The target was a bacterial anti-sigma factor antagonist, with the sequence: MDLNLKKSGNAVIIYLAGRLDVHLSADIEKEINKLINTEPDSHFVLNLKDVEYMSSSGLRIFVSTMRILKEKKRKLVLCNMNSAVKKIFEVVELTDMFDIFNSEAEALEFLKNF

The starting binder was an antibody Fv, with heavy and light chains: VH: QVQLQESGPGLVKPSETLSLTCTVSGFSVSDYKLHWVRQAPGKGLEWLGVISMDESAFYNTPFTSRLTISVDTSKNQFSLKLSSVTAADTAVYYCARLRRNALDHWGQGTLVTVSS VL: EIVLTQSPDFQSVTPKEKVTITCRASQSVLNSVHWYQQKPDQSPKLLIKHTSDLESGIPSRFSGSGSGTDFTLTINSLEAEDAATYYCQQRESFRKTFGQGTKLEIK

The site combined charged and aromatic surfaces. Heavy K33, heavy D54, heavy R100 and light R95 formed salt bridges with target D99, K75, E93 and E109, respectively. CDR-H3 hydrogen-bonded to target D96, while heavy F58 and light F94 met around target F110. Numbering is sequential along each chain, and residues without a heavy or light label belong to the target. All structures and effects on binding were computed, and none was measured.

## Variant 1: heavy D54L

Heavy D54, in CDR-H2, lay against target K70 and formed a salt bridge with K75. Its mutation to leucine greatly weakened predicted affinity, and the starting design was kept. No reliable pose emerged, but leucine cannot pair with a lysine's charge, which may explain the loss.

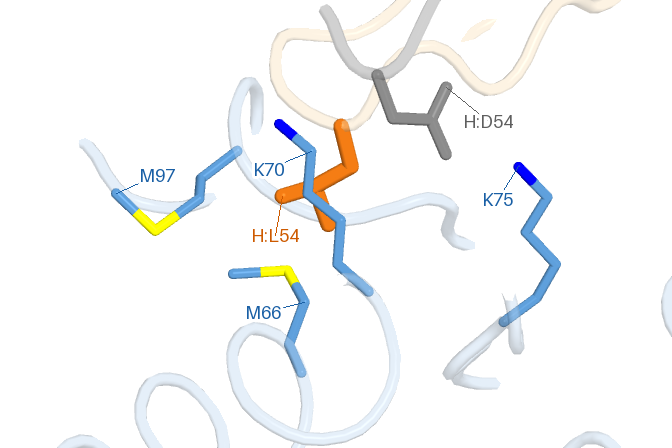
Heavy D54L is shown with the old side chain in gray, the new one in orange, and target M66, K70, K75 and M97 in blue. These views use one predicted model apiece and draw its polar contacts as dashes; the description keeps to bonds found in a majority of the models.

## Variant 2: heavy L98P and light S93R

Heavy L98 in CDR-H3 grazed target D96, and light S93 in CDR-L3 had no stable contact. When proline and arginine replaced them, predicted affinity fell sharply, and both were dropped. The binder could not be placed with confidence. Proline may have distorted its loop, or arginine may have crowded the interface.

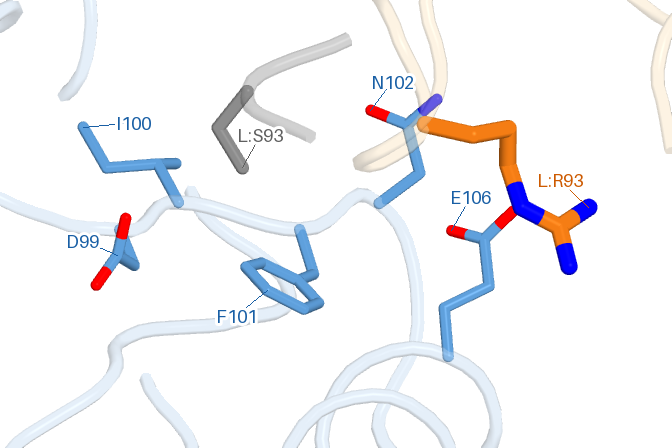
Light S93R is overlaid on the earlier pose, near target D99, I100, F101, N102 and E106.

## Variant 3: heavy N101Q

Heavy N101 in CDR-H3 hydrogen-bonded through its backbone to target D96. Glutamine appeared to improve modelled binding, and this variant became the running best. Heavy Q101 kept that bond, added another to D96 and packed against T95, while heavy K33 gained a bond to the D96 backbone. The extra methylene probably brought the amide within reach.

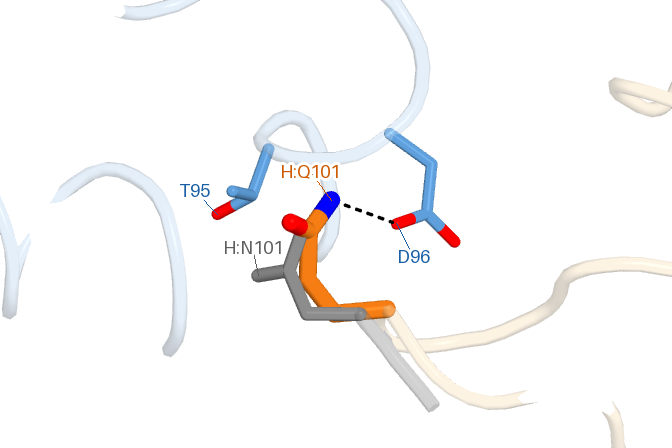
Heavy N101Q is shown beside target T95 and D96.

## Variant 4: heavy R99K and light L30I

Heavy R99 in CDR-H3 formed a salt bridge with target E93, and light L30 in CDR-L1 rested on K86 and N102. Lysine and isoleucine at these positions yielded a much looser predicted binder, which was set aside. Heavy K99 only brushed D96, light I30 made no lasting contact, and heavy K33 lost its bond to D96. Charge and hydrophobicity were conserved, so reach or shape probably mattered.

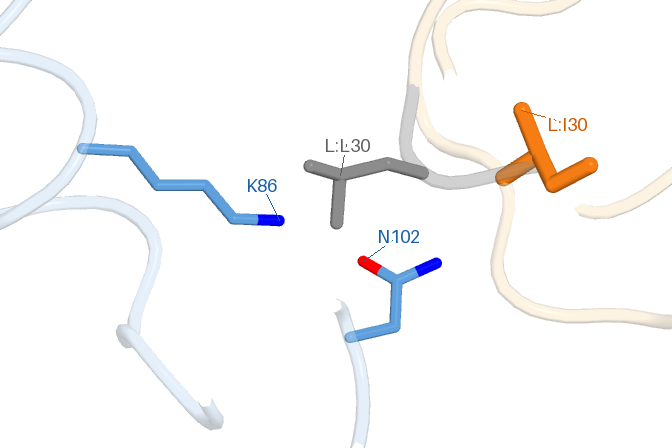
Light L30I is shown beside target K86 and N102.

## Variant 5: light S93V

Light S93 now lightly touched target I100 and F101. Its mutation to valine left predicted affinity about the same, and serine was retained. The valine only skimmed F98, D99 and I100, suggesting that neither small side chain contributed much.

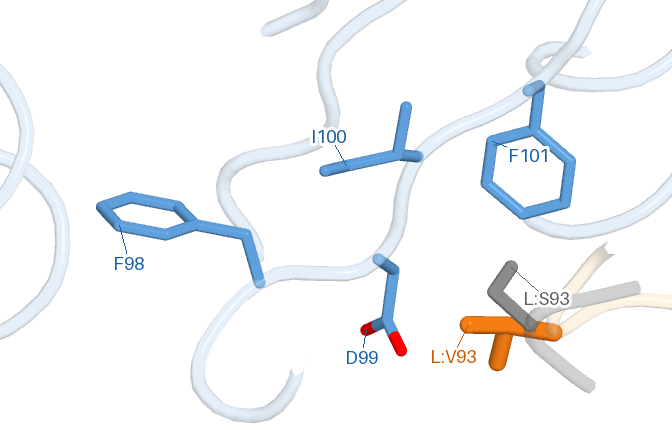
Light S93V is shown with target F98, D99, I100 and F101.

## Variant 6: heavy F58N and Q101T

Heavy F58 in CDR-H2 packed against target F110 and N113, while heavy Q101 engaged T95 and D96. With asparagine and threonine in their places, computed affinity fell steeply, and the running best stood. Heavy N58 touched F110 and F114, and heavy T101 kept only the backbone bond to D96. Both a polar group against aromatic rings and threonine's shorter reach could have contributed.

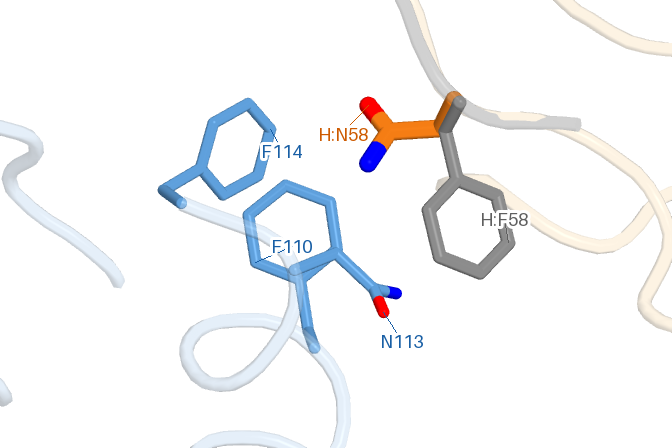
Heavy F58N is shown with target F110, N113 and F114.

## Variant 7: heavy F58Q and light F94V

Heavy F58 contacted target F110 and N113, and light F94 in CDR-L3 contacted F101 and F110. Glutamine and valine together appeared to impair modelled binding and were not kept. Heavy Q58 retained only F110, light V94 still reached both rings, and light R95 lost its salt bridge to E109. The pair probably buried less hydrophobic surface.

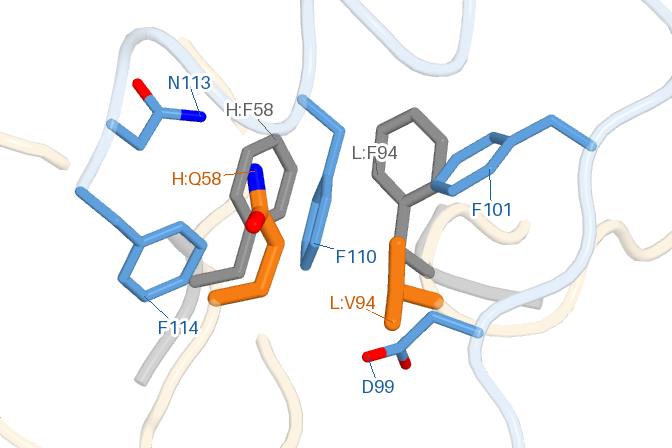
Light F94V and heavy F58Q are shown with target F101, F110, N113 and F114.

## Variant 8: heavy F58L and light R91T

Heavy F58 lay on target F110 and N113. Light R91 in CDR-L3, initially near the like-charged K86, now paired with E90. Leucine and threonine, applied to this binder, yielded tighter predicted binding and a new running best.

Heavy L58 kept both contacts and added F114, whereas light T91 had no stable partner. Heavy M53 gained packing against M97 and light F94 against E109, and light R95 exchanged its E109 salt bridge for a hydrogen bond to N113. Leucine may have fitted the aromatic patch better, or removing arginine may have eased repulsion; the two were not separated.

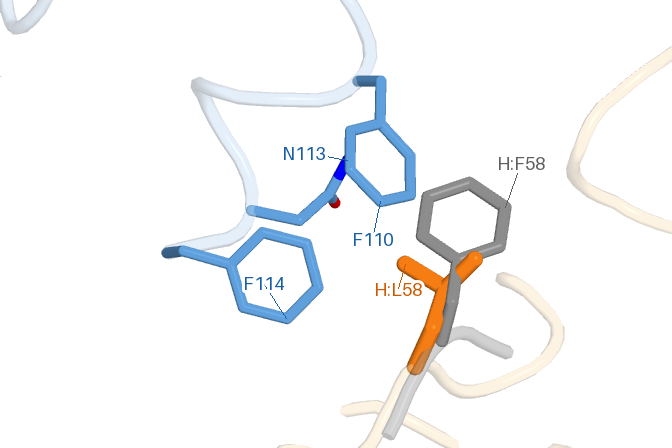
Heavy F58L is shown with target F110, N113 and F114.

## Variant 9: heavy M53T and S56F

In CDR-H2, heavy M53 touched target M97 and bonded through its backbone to K70, while heavy S56 hydrogen-bonded to K75 and touched F114. Mutation to threonine and phenylalanine improved predicted affinity, and both were carried forward.

Heavy T53 packed against M97 and hydrogen-bonded to its backbone, and heavy F56 spread across H43, K73, R74, K75 and F114. Heavy S52 gained a bond to D99, and heavy D54 settled against K75, although it also neared the like-charged D99 and heavy K33 lost its D96 bond. Broader packing by the ring, the new hydrogen bonds, or both could account for the gain.

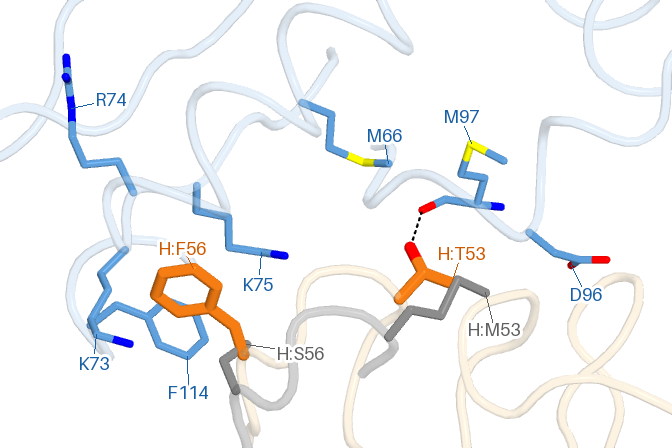
Heavy S56F and M53T are shown with target K73, R74, K75, M97 and F114.

## Variant 10: heavy T53V and light F94L

Heavy T53 bonded to the target M97 backbone, and light F94 lay against F101, E106, E109 and F110. When valine and leucine were introduced, predicted affinity dropped sharply, and neither was retained. No dependable pose was obtained. Loss of the threonine hydroxyl and loss of the broad aromatic face were both plausible causes.

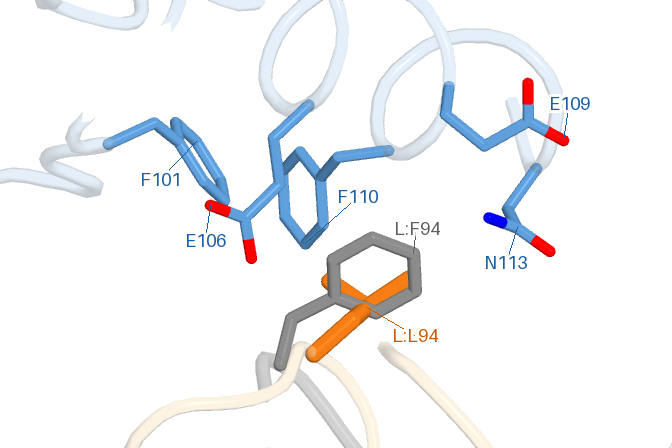
Light F94L is overlaid on the earlier pose, with target F101, E106, E109 and F110.

## Variant 11: heavy T53W and L58T

Heavy T53 engaged target M97, and heavy L58 covered F110, N113 and F114. Tryptophan and threonine appeared to impair computed binding, leaving the running best unchanged. Heavy W53 reached M66, R67, K70 and M97 but lacked the hydrogen bond, and heavy T58 merely grazed F110 and F114. Heavy Y32 and heavy K33 gained contacts with D96, while the heavy S52 bond to D99 and heavy R100 bridge to E93 disappeared. The added packing apparently did not offset the losses.

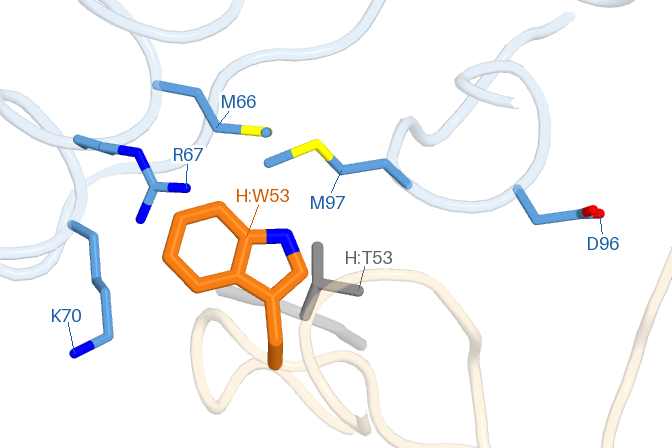
Heavy T53W is shown with target M66, R67, K70, D96 and M97.

## Variant 12: heavy D54F and F56S

Heavy D54 touched target K70 and paired with K75, and heavy F56 spanned H43, K73 to K75 and F114. Phenylalanine and serine at these sites yielded a far looser predicted binder, which was discarded. Its pose was uncertain, but the changes removed a charge beside the lysines and a well-packed ring, either of which could have been costly.

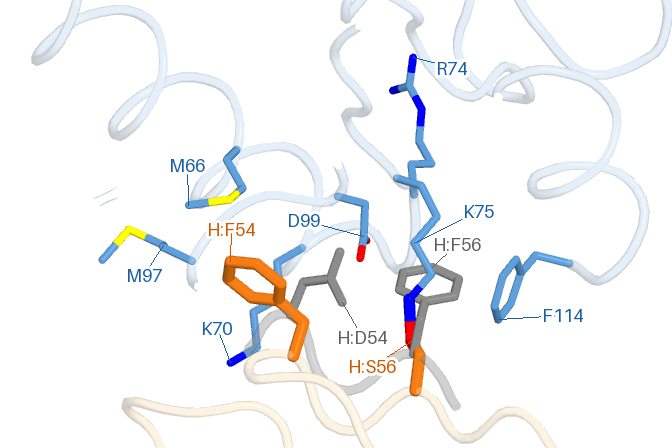
Heavy D54F and F56S are shown with target K70, R74, K75, D99 and F114.

## Variant 13: heavy L58A and light D53T

Heavy L58 contacted target F110, N113 and F114, whereas light D53 in CDR-L2 had no persistent contact. Mutation to alanine and threonine left predicted affinity essentially unchanged, and the running best was kept. Heavy A58 touched only F110, heavy F56 left H43, and the salt bridges of heavy K33 and heavy R100 were lost. New contacts from heavy Y32 and heavy K33 to D96, and from light L30 to N102, may have compensated.

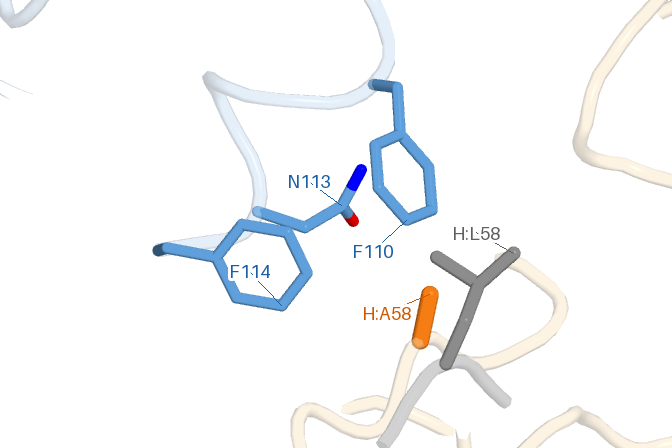
Heavy L58A is shown with target F110, N113 and F114.

## Variant 14: heavy T53L and E55G

Heavy T53 bonded to target M97, and nearby heavy E55 packed against K70 in a salt bridge. When leucine and glycine replaced them, computed affinity fell, and the pair was dropped. Heavy L53 touched M97 and made a backbone bond to K70, while heavy G55 had no regular contact. Heavy L98 gained packing against D96, but heavy S52 lost D99 and heavy F56 lost H43. The missing polar interactions probably outweighed the gains.

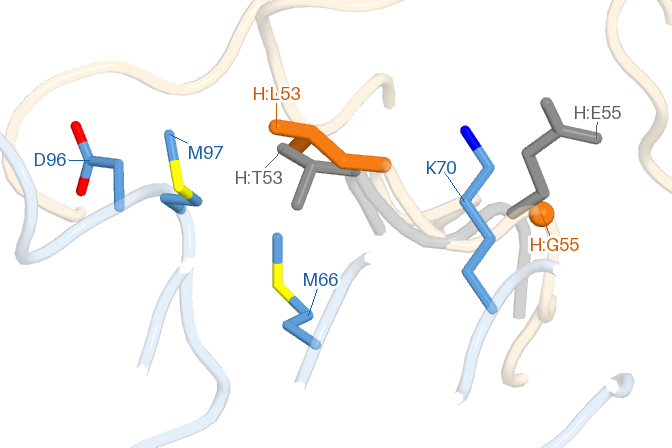
Heavy T53L and E55G are shown with target M66, K70, D96 and M97.

## Variant 15: light R95P and K96V

In CDR-L3, light R95 hydrogen-bonded to target N113, and light K96 made no sustained contact. Proline and valine appeared to impair modelled binding severely and were not adopted. Neither engaged the target, and neighbouring light F94 lost E106 and E109, suggesting a change in loop shape.

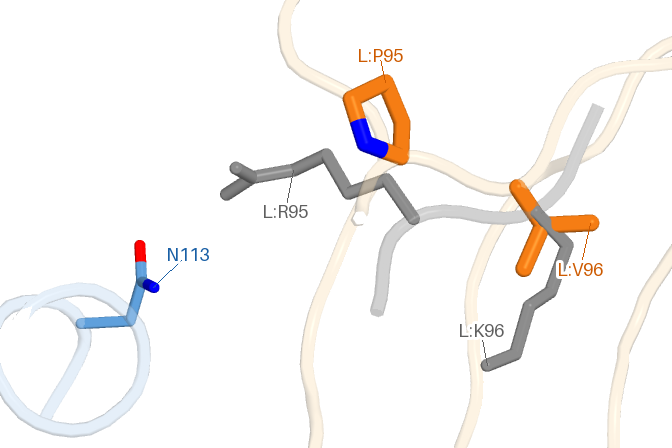
Light R95P and K96V are shown with target N113.

## Variant 16: heavy K33T and F56V

Heavy K33 in CDR-H1 bonded to the target F98 backbone and paired with D99, while heavy F56 covered the patch around K75. Threonine and valine yielded a much looser predicted binder, so the running best remained. No pose could be assigned reliably, although both shorter side chains would probably have struggled to reach the former partners.

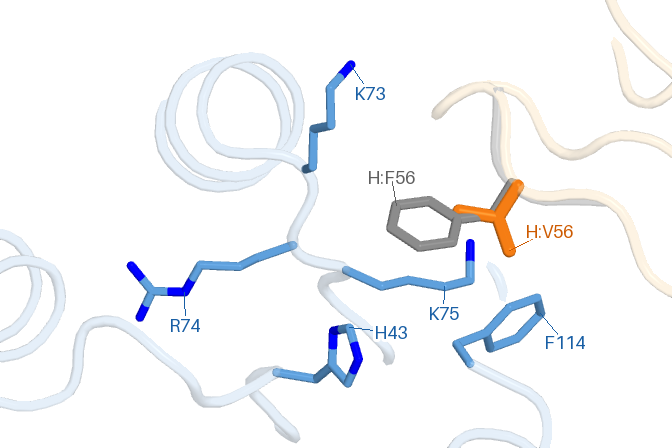
Heavy F56V is overlaid on the earlier pose, with target H43, K73, R74, K75 and F114.

## Variant 17: heavy D54W

Heavy D54 lay against target K70 and bridged to K75, close to the acidic D99. Its mutation to tryptophan greatly weakened predicted affinity and was rejected. Heavy W54 touched M66, K70, R74, K75 and L76, but the salt bridge was gone. So were the heavy S52 bond to D99 and the packing of heavy T53 against M97 and heavy E55 against K70. As with leucine, hydrophobic bulk seemed a poor substitute for the charge.

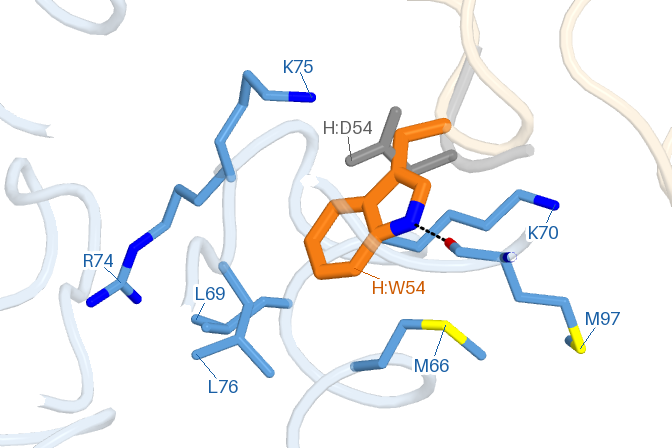
Heavy D54W is shown with target M66, K70, R74, K75 and L76.

## The resulting design

Variant 9 was the best overall, with predicted binding far stronger than at the start and a confidently modelled interface. It carried heavy M53T, S56F, F58L and N101Q together with light R91T: VH: QVQLQESGPGLVKPSETLSLTCTVSGFSVSDYKLHWVRQAPGKGLEWLGVISTDEFALYNTPFTSRLTISVDTSKNQFSLKLSSVTAADTAVYYCARLRRQALDHWGQGTLVTVSS VL: EIVLTQSPDFQSVTPKEKVTITCRASQSVLNSVHWYQQKPDQSPKLLIKHTSDLESGIPSRFSGSGSGTDFTLTINSLEAEDAATYYCQQTESFRKTFGQGTKLEIK

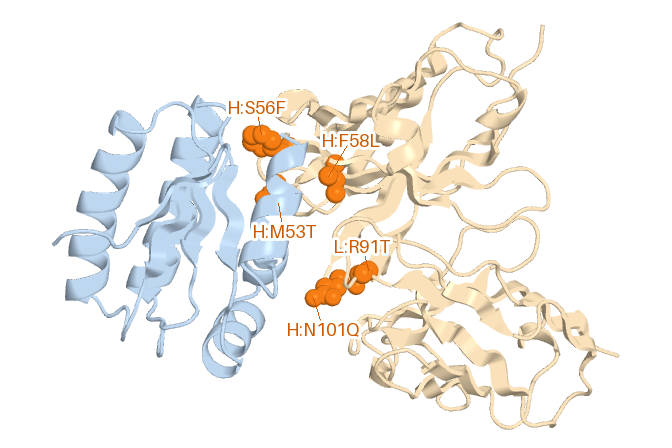
The whole complex is shown with the target in pale blue, the binder in pale orange and the side chains that differ from the start as orange spheres.

The predictions favored complementary charges: acidic heavy D54 and E55 facing target K75 and K70, heavy K33 facing target D99, and heavy R99 and R100 facing target E93. Single mutations gave the clearest evidence, supporting aspartate over leucine or tryptophan at heavy 54, and glutamine over asparagine at heavy 101.

The other preferences rested on paired mutations and were less certain. They pointed to a small hydrogen-bonding residue at heavy 53 beside target M97, phenylalanine at heavy 56 against target K73 to K75 and F114, and phenylalanine at light 94 against target F101 and F110. Leucine suited heavy 58 and alanine was tolerated, whereas every variant with a polar residue there fared worse.

The predictions argued against prolines at heavy 98 and light 95, against assuming that conservative exchanges were harmless, and against trading well-placed polar interactions in CDR-H2 for bulk, even when the larger side chain touched more of the target.